Biochemist: The target is fibroblast growth factor 2, a heparin-binding signalling protein, and the binder is an antibody Fv.

Target sequence: MAASGITSLPALPEDGGAAFPPGHFKDPKRLYCKNGGFFLRIHPDGRVDGVREKSDPHVKLQLQAEERGVVSIKGVCANRYLAMKEDGRLLASKCVTEECFFFERLESNNYNTYRSRKYSSWYVALKRTGQYKLGSKTGPGQKAILFLPMSAKS

Starting Fv: VH: DVQLVESGGGLVQPGGSRKLSCAASGFDLSSFFLHWVRQAPEKGLEWVAYIGRTKYATYYADTVKGRFTISRDNPKNTLFLQMTSLRSEDTAMYYCARDTLVEEVQLYVMDVWGAGTTVTVSS VL: DIQLTQSPASLAVSLGQRVTISCRASESLIKYGYTDLQWYQQKPGQPPKLLIYAATYLQSGVPARFSGSGSGTDFSLNIHPVEEDDIAMYFCQQQRVPPDTFGGGTKLEIK

Modelled complex:
Amino acid sequence: MAASGITSLPALPEDGGAAFPPGHFKDPKRLYCKNGGFFLRIHPDGRVDGVREKSDPHVKLQLQAEERGVVSIKGVCANRYLAMKEDGRLLASKCVTEECFFFERLESNNYNTYRSRKYSSWYVALKRTGQYKLGSKTGPGQKAILFLPMSAKS
Amino acid sequence: DVQLVESGGGLVQPGGSRKLSCAASGFDLSSFFLHWVRQAPEKGLEWVAYIGRTKYATYYADTVKGRFTISRDNPKNTLFLQMTSLRSEDTAMYYCARDTLVEEVQLYVMDVWGAGTTVTVSS
Amino acid sequence: DIQLTQSPASLAVSLGQRVTISCRASESLIKYGYTDLQWYQQKPGQPPKLLIYAATYLQSGVPARFSGSGSGTDFSLNIHPVEEDDIAMYFCQQQRVPPDTFGGGTKLEIK
Repeated sequence: MAASGITSLPALPEDGGAAFPPGHFKDPKRLYCKNGGFFLRIHPDGRVDGVREKSDPHVKLQLQAEERGVVSIKGVCANRYLAMKEDGRLLASKCVTEECFFFERLESNNYNTYRSRKYSSWYVALKRTGQYKLGSKTGPGQKAILFLPMSAKS
Repeated sequence: DVQLVESGGGLVQPGGSRKLSCAASGFDLSSFFLHWVRQAPEKGLEWVAYIGRTKYATYYADTVKGRFTISRDNPKNTLFLQMTSLRSEDTAMYYCARDTLVEEVQLYVMDVWGAGTTVTVSS
Repeated sequence: DIQLTQSPASLAVSLGQRVTISCRASESLIKYGYTDLQWYQQKPGQPPKLLIYAATYLQSGVPARFSGSGSGTDFSLNIHPVEEDDIAMYFCQQQRVPPDTFGGGTKLEIK
């Protein structure tokens, strides 16, 4: 089944408005979680959490269009792809796999959600503590799944 | 001078196999998602297959699922359609088309099409 | 699957006339605030050519005598004034929900 066609309108204007071909790396982003104000962080060892410091080098992420409305999320410094595992853990993998694909959806409040393509009921989420939320505990309507993509070029 | 050129069509017997190619020039194929679309003689257009950036993003029409395989060779700037177990109903002009994001509306469109290659399945 | 029903199946008009081709979708084509409905022109012996995207947006290089309208489930392609070069098949297409589907086509001829 092809992807739902989820897109992220707020992320595109920050890149200077020019159209990017599908499959090309976009400028790096920070993903700001509404729940507690943490930026999603991918560590060099593959751990995933949140931090409030926007200057932390590990919050710099590259979102890559993989198909219509589906992205992979790579930590630029860690050179690892965010993955949702079958037990709901978030970690970052050196290699792209099907677990690295997320539906990107613009919600009515102008935040995005990132929903696992493989485990399609589960979302990327951060708790108010800055730790990631286990995918099996996520669902629509939670503040924890809402992310605002922000330019990380500067 | 953006262009897609299909090749590999021809006459094939029922149950046979054929591999179609679609060569891109004037742009980098790896930056785009891609389709195969077919048109039987004197008929409408039927979407056949879609490939995203990687092989993990492939999709097929029910009419060809299990028999056709879409693939891409980005270094060679080429898209492929491997067809097996061909039936008379597969007789058509086969087009490749590139899938381009139009950012202002956040939709994908098939903005560039090849000229097509004909596959005829006849006993 | 989303069905797209075009009407008429064919028509013949005089040069300079207005043509309206209808496309009806079996369900809404709205996707994230935009309508996922395209129009293609296919001249004899040629591949399809994109004319209109998102129901109403004119593709670059397409003459302004082509226009699209509609929302939700009911859409129209308008051609005015019709020229000899417009002899073709016209197809609507949706990509809102896989699989991608096309309308059955409308053949335009000049009297």

Where is the site?

Structural biologist: It spans the target's Q64–E67 strand, neighbouring R68, and loops bearing P22, E98 and R117. Antibody residues carry HC or LC for heavy or light chain, numbered sequentially along each; unprefixed residues are the target's. All structures and binding effects here are computed, not measured. Each trial is compared with the parent sequence, the best design so far.

Biochemist: Characterise the effect of HC Y59P/D99W.

Structural biologist: Predicted binding suffers badly. HC Y59 in CDR-H2 hydrogen-bonds to E67 and R117, and HC D99 in CDR-H3 forms a salt bridge with R68. Neither replacement can reproduce that chemistry, and no reliable pose emerges.

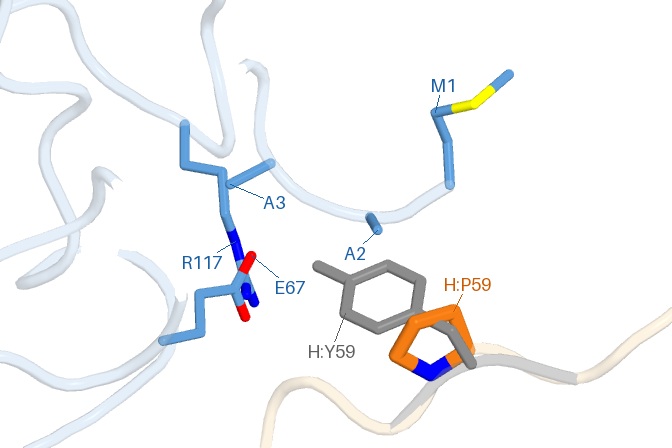
HC Y59P overlaid on the parent pose near E67 and R117, with the old side chain gray, the new orange and target residues blue. Only one of the repeated predictions is pictured each time, with dashes for its possible hydrogen bonds; the discussion ignores those that don't recur across predictions.

Biochemist: Say we introduce HC F33R/Y50D. Gain, loss or no real change?

Structural biologist: A large predicted loss. HC F33 in CDR-H1 rests against P22 and A65–E67, while HC Y50 in CDR-H2 lies against E67 and R68. The variant cannot be placed confidently, perhaps because charges replace broad aromatic surfaces.

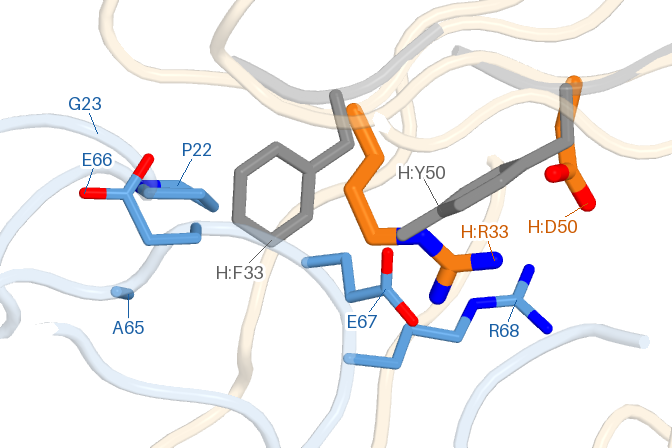
HC F33R/Y50D overlaid on the parent pose near P22 and A65–R68.

Biochemist: Is binding lower or higher after HC R53P/Y59P/T100H?

Structural biologist: Much lower in the prediction, with no dependable pose. HC R53 in CDR-H2 holds E66 through a salt bridge and a backbone hydrogen bond. Proline lacks both charge and backbone NH. HC Y59's hydroxyl also goes, so blame is uncertain; HC T100 has no stable contact to lose.

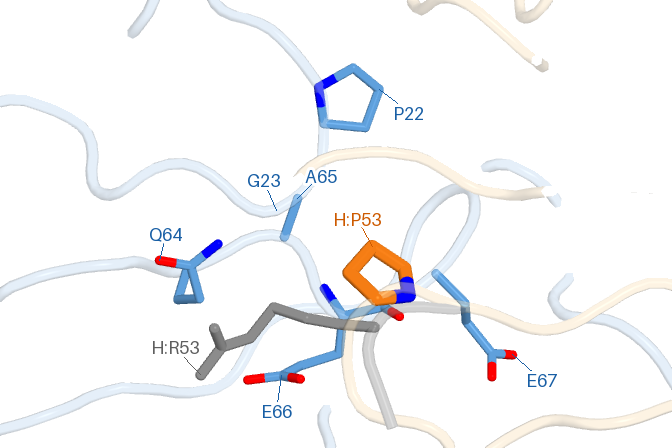
HC R53P overlaid on the parent pose near Q64–E67.

Biochemist: Would dropping HC Y50R mean missing a better binder?

Structural biologist: No, predicted binding declines. Arginine gains a salt bridge to E67 but loses tyrosine's hydrogen bond to the R68 backbone. It also brings positive charge close to R68, which plausibly outweighs the gain.

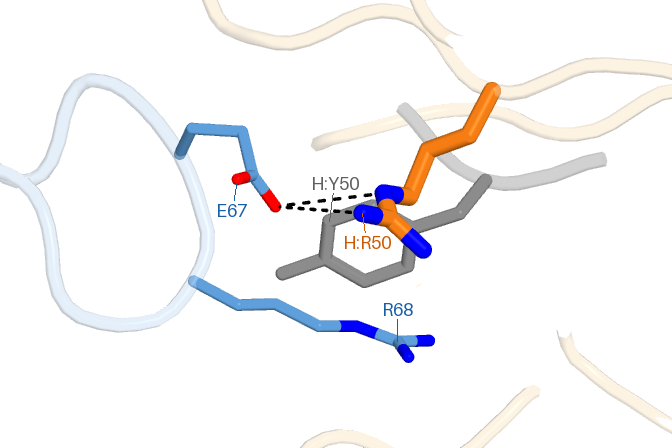
HC Y50R beside E67 and R68.

Biochemist: Is HC D99G bad news?

Structural biologist: Yes, very bad for predicted binding. Glycine removes the salt bridge to R68 and may loosen CDR-H3, and no convincing pose remains. Losing this aspartate could also account for the HC Y59P/D99W result.

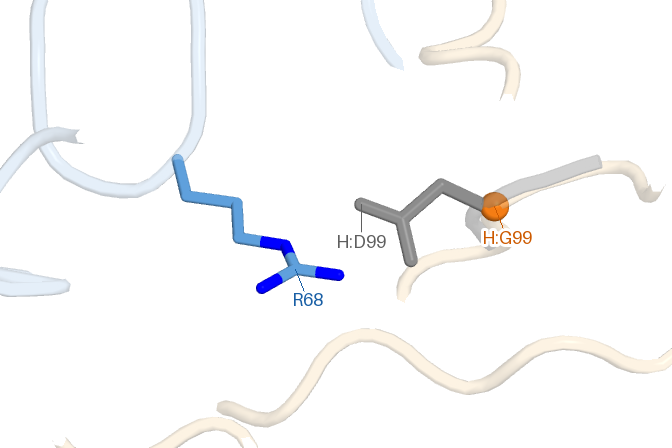
HC D99G overlaid on the parent pose near R68.

Biochemist: What does HC A57S do?

Structural biologist: Predicted binding improves. In CDR-H2, alanine merely rests against E67, whereas serine hydrogen-bonds to E66, E67 and R117. A small hydroxyl seems well suited to this charged cluster, even though HC Y59 loses its bond to R117. This becomes the parent sequence.

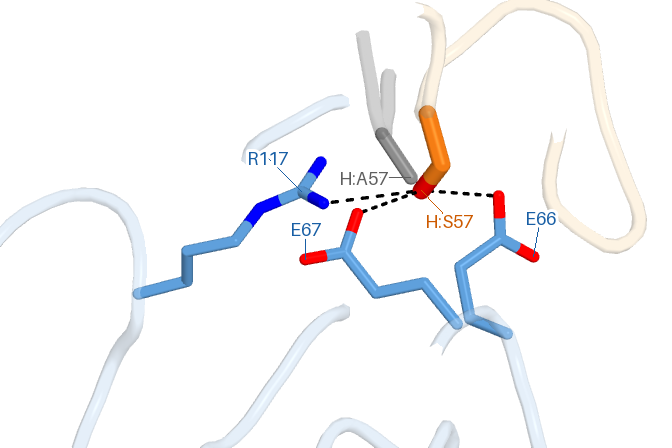
HC A57S among E66, E67 and R117.

Biochemist: Suppose we add HC T54D/Y108K. Gain or loss?

Structural biologist: A heavy predicted loss, without a trustworthy pose. HC T54 in CDR-H2 hydrogen-bonds to E66, and HC Y108 in CDR-H3 leans on R68. Each mutation would put like charges together, so either could be responsible.

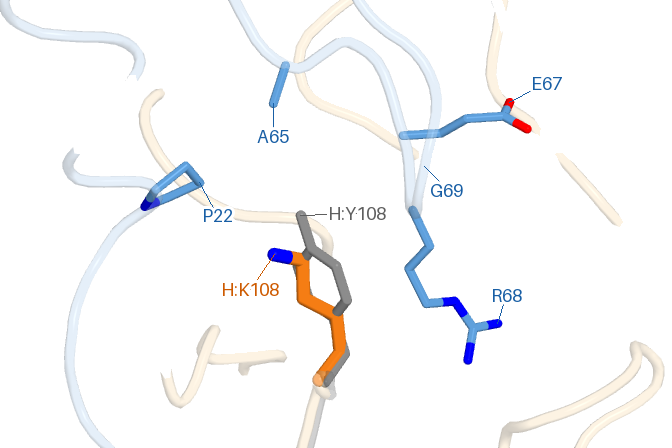
HC Y108K overlaid on the parent pose near E67 and R68.

Biochemist: Does HC T100D lower or raise binding?

Structural biologist: Neither; the prediction is essentially the same. At this CDR-H3 position, neither residue keeps a stable contact with the target. The parent stays.

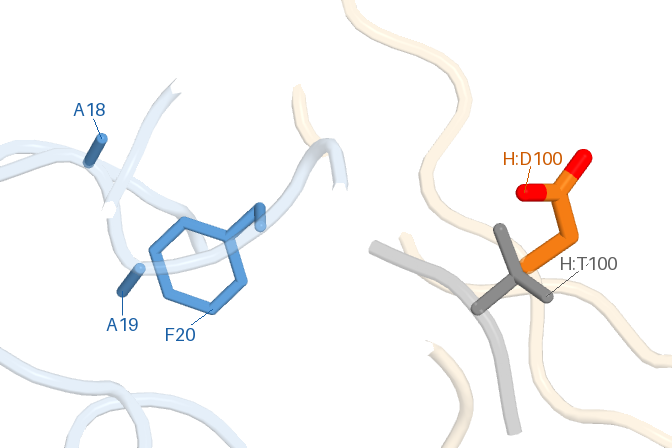
HC T100D with A18, A19 and F20.

Biochemist: Would omitting HC F32Y/Y56F/L101Y cost us a better binder?

Structural biologist: No, it is predicted to bind about the same. In CDR-H2, HC F56 loses contact with V96 but keeps E98, F101 and the backbone bond to R117, suggesting the hydroxyl is dispensable. HC Y32 in CDR-H1 leaves P21, and HC Y101 in CDR-H3 gives up only glancing contacts.

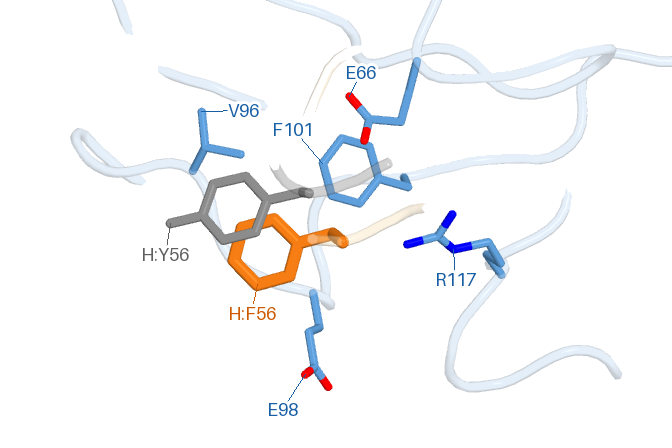
HC Y56F near V96, E98, F101 and R117.

Biochemist: Is HC S31V with LC Y53R bad news?

Structural biologist: Neither good nor bad, by prediction. In CDR-H1, serine only brushes P21 and P22; valine settles against P21, G23 and H24, with a backbone bond to G23. LC R53, in the framework, grazes L12. HC Y56 meanwhile loses V96, possibly offsetting these gains, and the parent stays.

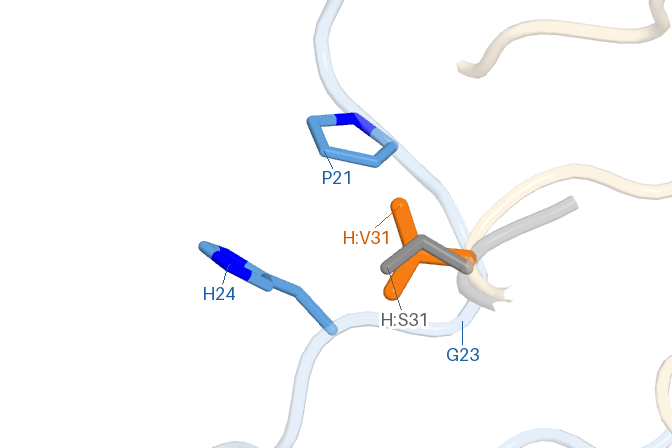
HC S31V beside P21, G23 and H24.

Biochemist: Characterise HC Y56Q/R98N with LC Y53K.

Structural biologist: Predicted binding suffers. HC Q56 gains a hydrogen bond to the E98 backbone but loses V96 and has no ring to offer F101. That is the likeliest cause, though not an isolated one: HC 98 makes no lasting contact either way, and LC K53 only skims G16.

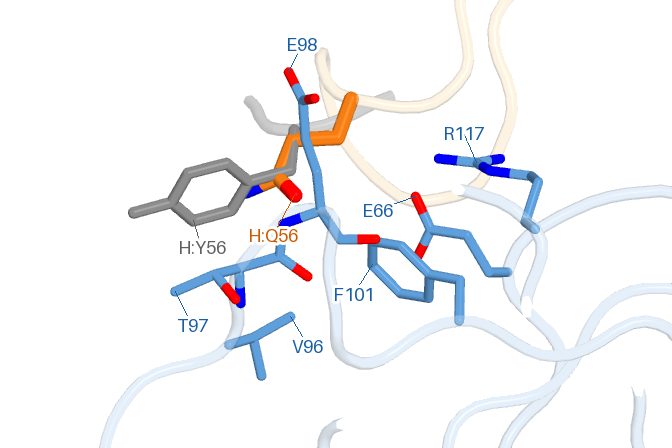
HC Y56Q near V96, E98, F101 and R117.

Biochemist: Say we make HC S57Q. Gain or loss?

Structural biologist: A large predicted loss. Glutamine still touches E66 and E67 but makes none of serine's hydrogen bonds, and HC Y59 regaining R117 does not compensate. Since alanine is tolerated without those bonds, excess length is probably part of the problem.

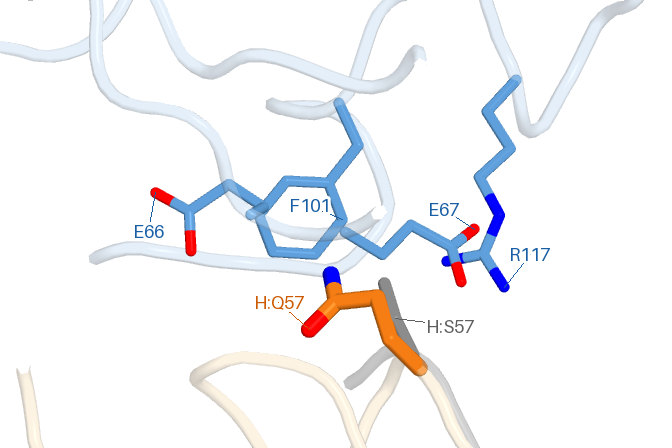
HC S57Q near E66, E67 and R117.

Biochemist: Is binding lower or higher with HC F32Y/E103Y?

Structural biologist: Higher, as modelled. In CDR-H3, glutamate only skirts the P21–H24 stretch, whereas tyrosine lies against F20. As the pose shifts, HC L101 meets F25 and HC Q106 meets F20, while HC Y32 leaves P21. A ring plausibly suits this nonpolar patch better than a charge, but neither mutation is isolated. Both enter the parent sequence.

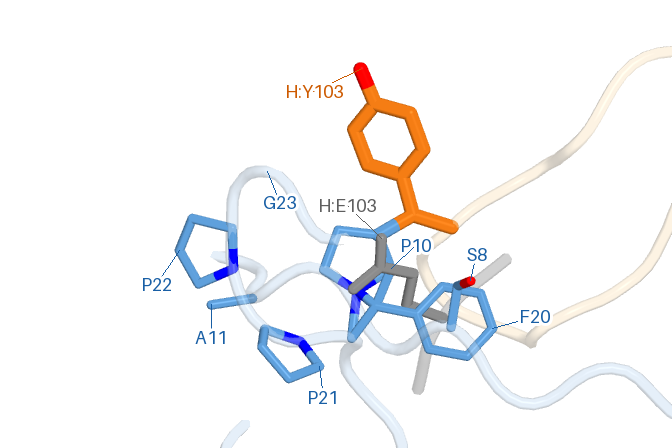
HC E103Y near F20, P21 and P22.

Biochemist: Would skipping HC Y50W with LC Y32R/Y34R mean missing a better binder?

Structural biologist: Yes, it is predicted to bind better, and it becomes the parent. HC W50 keeps contact with E67 but releases R68, as do HC H35 and LC D100, while HC T54 forms hydrogen bonds to E66. In CDR-L1, LC 32 moves from R105 to P13, and LC 34 remains without a firm contact. With such mixed changes, the contacts do not clearly explain the gain.

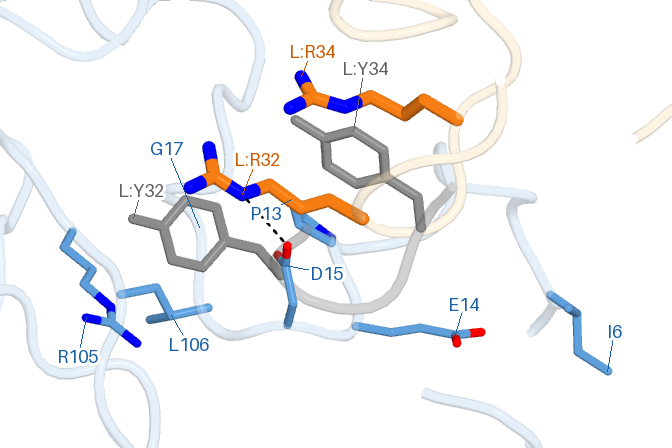
LC Y32R/Y34R near P13, E14, D15 and R105.

Biochemist: Is HC Y56I/Y103I bad news?

Structural biologist: Yes, predicted binding falls sharply. HC I56 still touches V96–E98 and F101 but loses the backbone bond to R117. HC I103 loses P21 and P22, where tyrosine sits in this parent. Hydrophobicity alone appears insufficient at one or both positions.

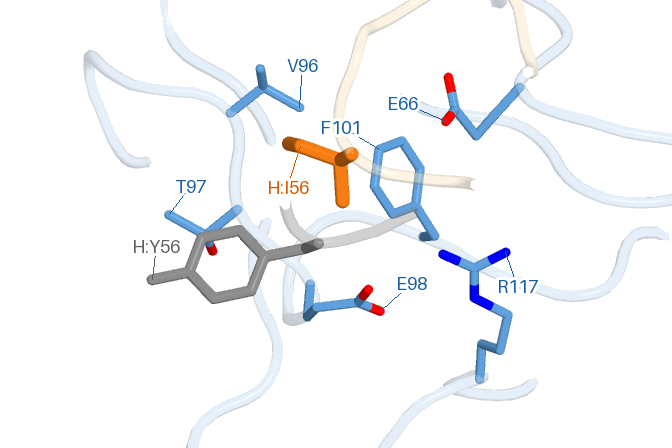
HC Y56I near V96–E98, F101 and R117.

Biochemist: What is the effect of HC S57W/E104N?

Structural biologist: Predicted binding suffers greatly. Tryptophan reaches V70 and F101 and still bonds to E66, but serine's bond to R117 disappears and HC T54 loses E66. HC 104 in CDR-H3 has no persistent contact before or after, so bulk at HC 57 is the likelier cause.

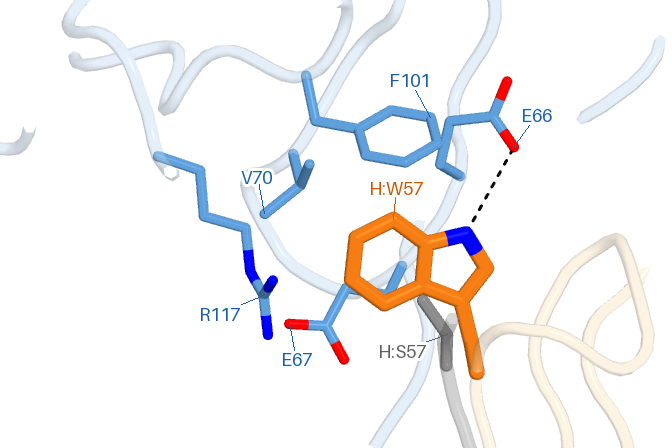
HC S57W among E66, E67, V70, F101 and R117.

Biochemist: Which design comes out best?

Structural biologist: The one carrying HC F32Y/Y50W/A57S/E103Y and LC Y32R/Y34R. Its interface is modelled confidently, and its predicted binding is far better than the starting design's.

Final Fv: VH: DVQLVESGGGLVQPGGSRKLSCAASGFDLSSYFLHWVRQAPEKGLEWVAWIGRTKYSTYYADTVKGRFTISRDNPKNTLFLQMTSLRSEDTAMYYCARDTLVYEVQLYVMDVWGAGTTVTVSS VL: DIQLTQSPASLAVSLGQRVTISCRASESLIKRGRTDLQWYQQKPGQPPKLLIYAATYLQSGVPARFSGSGSGTDFSLNIHPVEEDDIAMYFCQQQRVPPDTFGGGTKLEIK

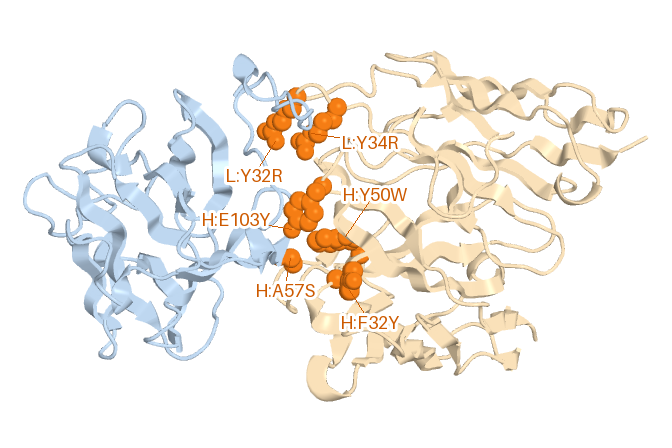
The final complex, with the target pale blue, the binder pale orange and side chains that differ from the start as orange spheres.

Biochemist: So what does this target want?

Structural biologist: The predictions favor an interface centred on E66, E67, R68 and R117, gripped mainly by CDR-H2. The clearest preference is a small hydroxyl, serine, at HC 57. Around it they favor arginine at HC 53, threonine at HC 54 and tyrosine at HC 59 for hydrogen bonding. Aromatic rings suit HC 33 and 50 along the strand, HC 56 by F101, HC 103 by the F20–P22 patch and HC 108 against R68, though most of that evidence comes from combined mutations. Aspartate at HC 99 is worth keeping, even though its salt bridge is not evident in the final model.

They disfavor long or bulky side chains at HC 57, prolines replacing CDR-H2 contacts, positive charge beside R68 and negative charge beside E66. Extra contacts alone do not ensure better predicted binding.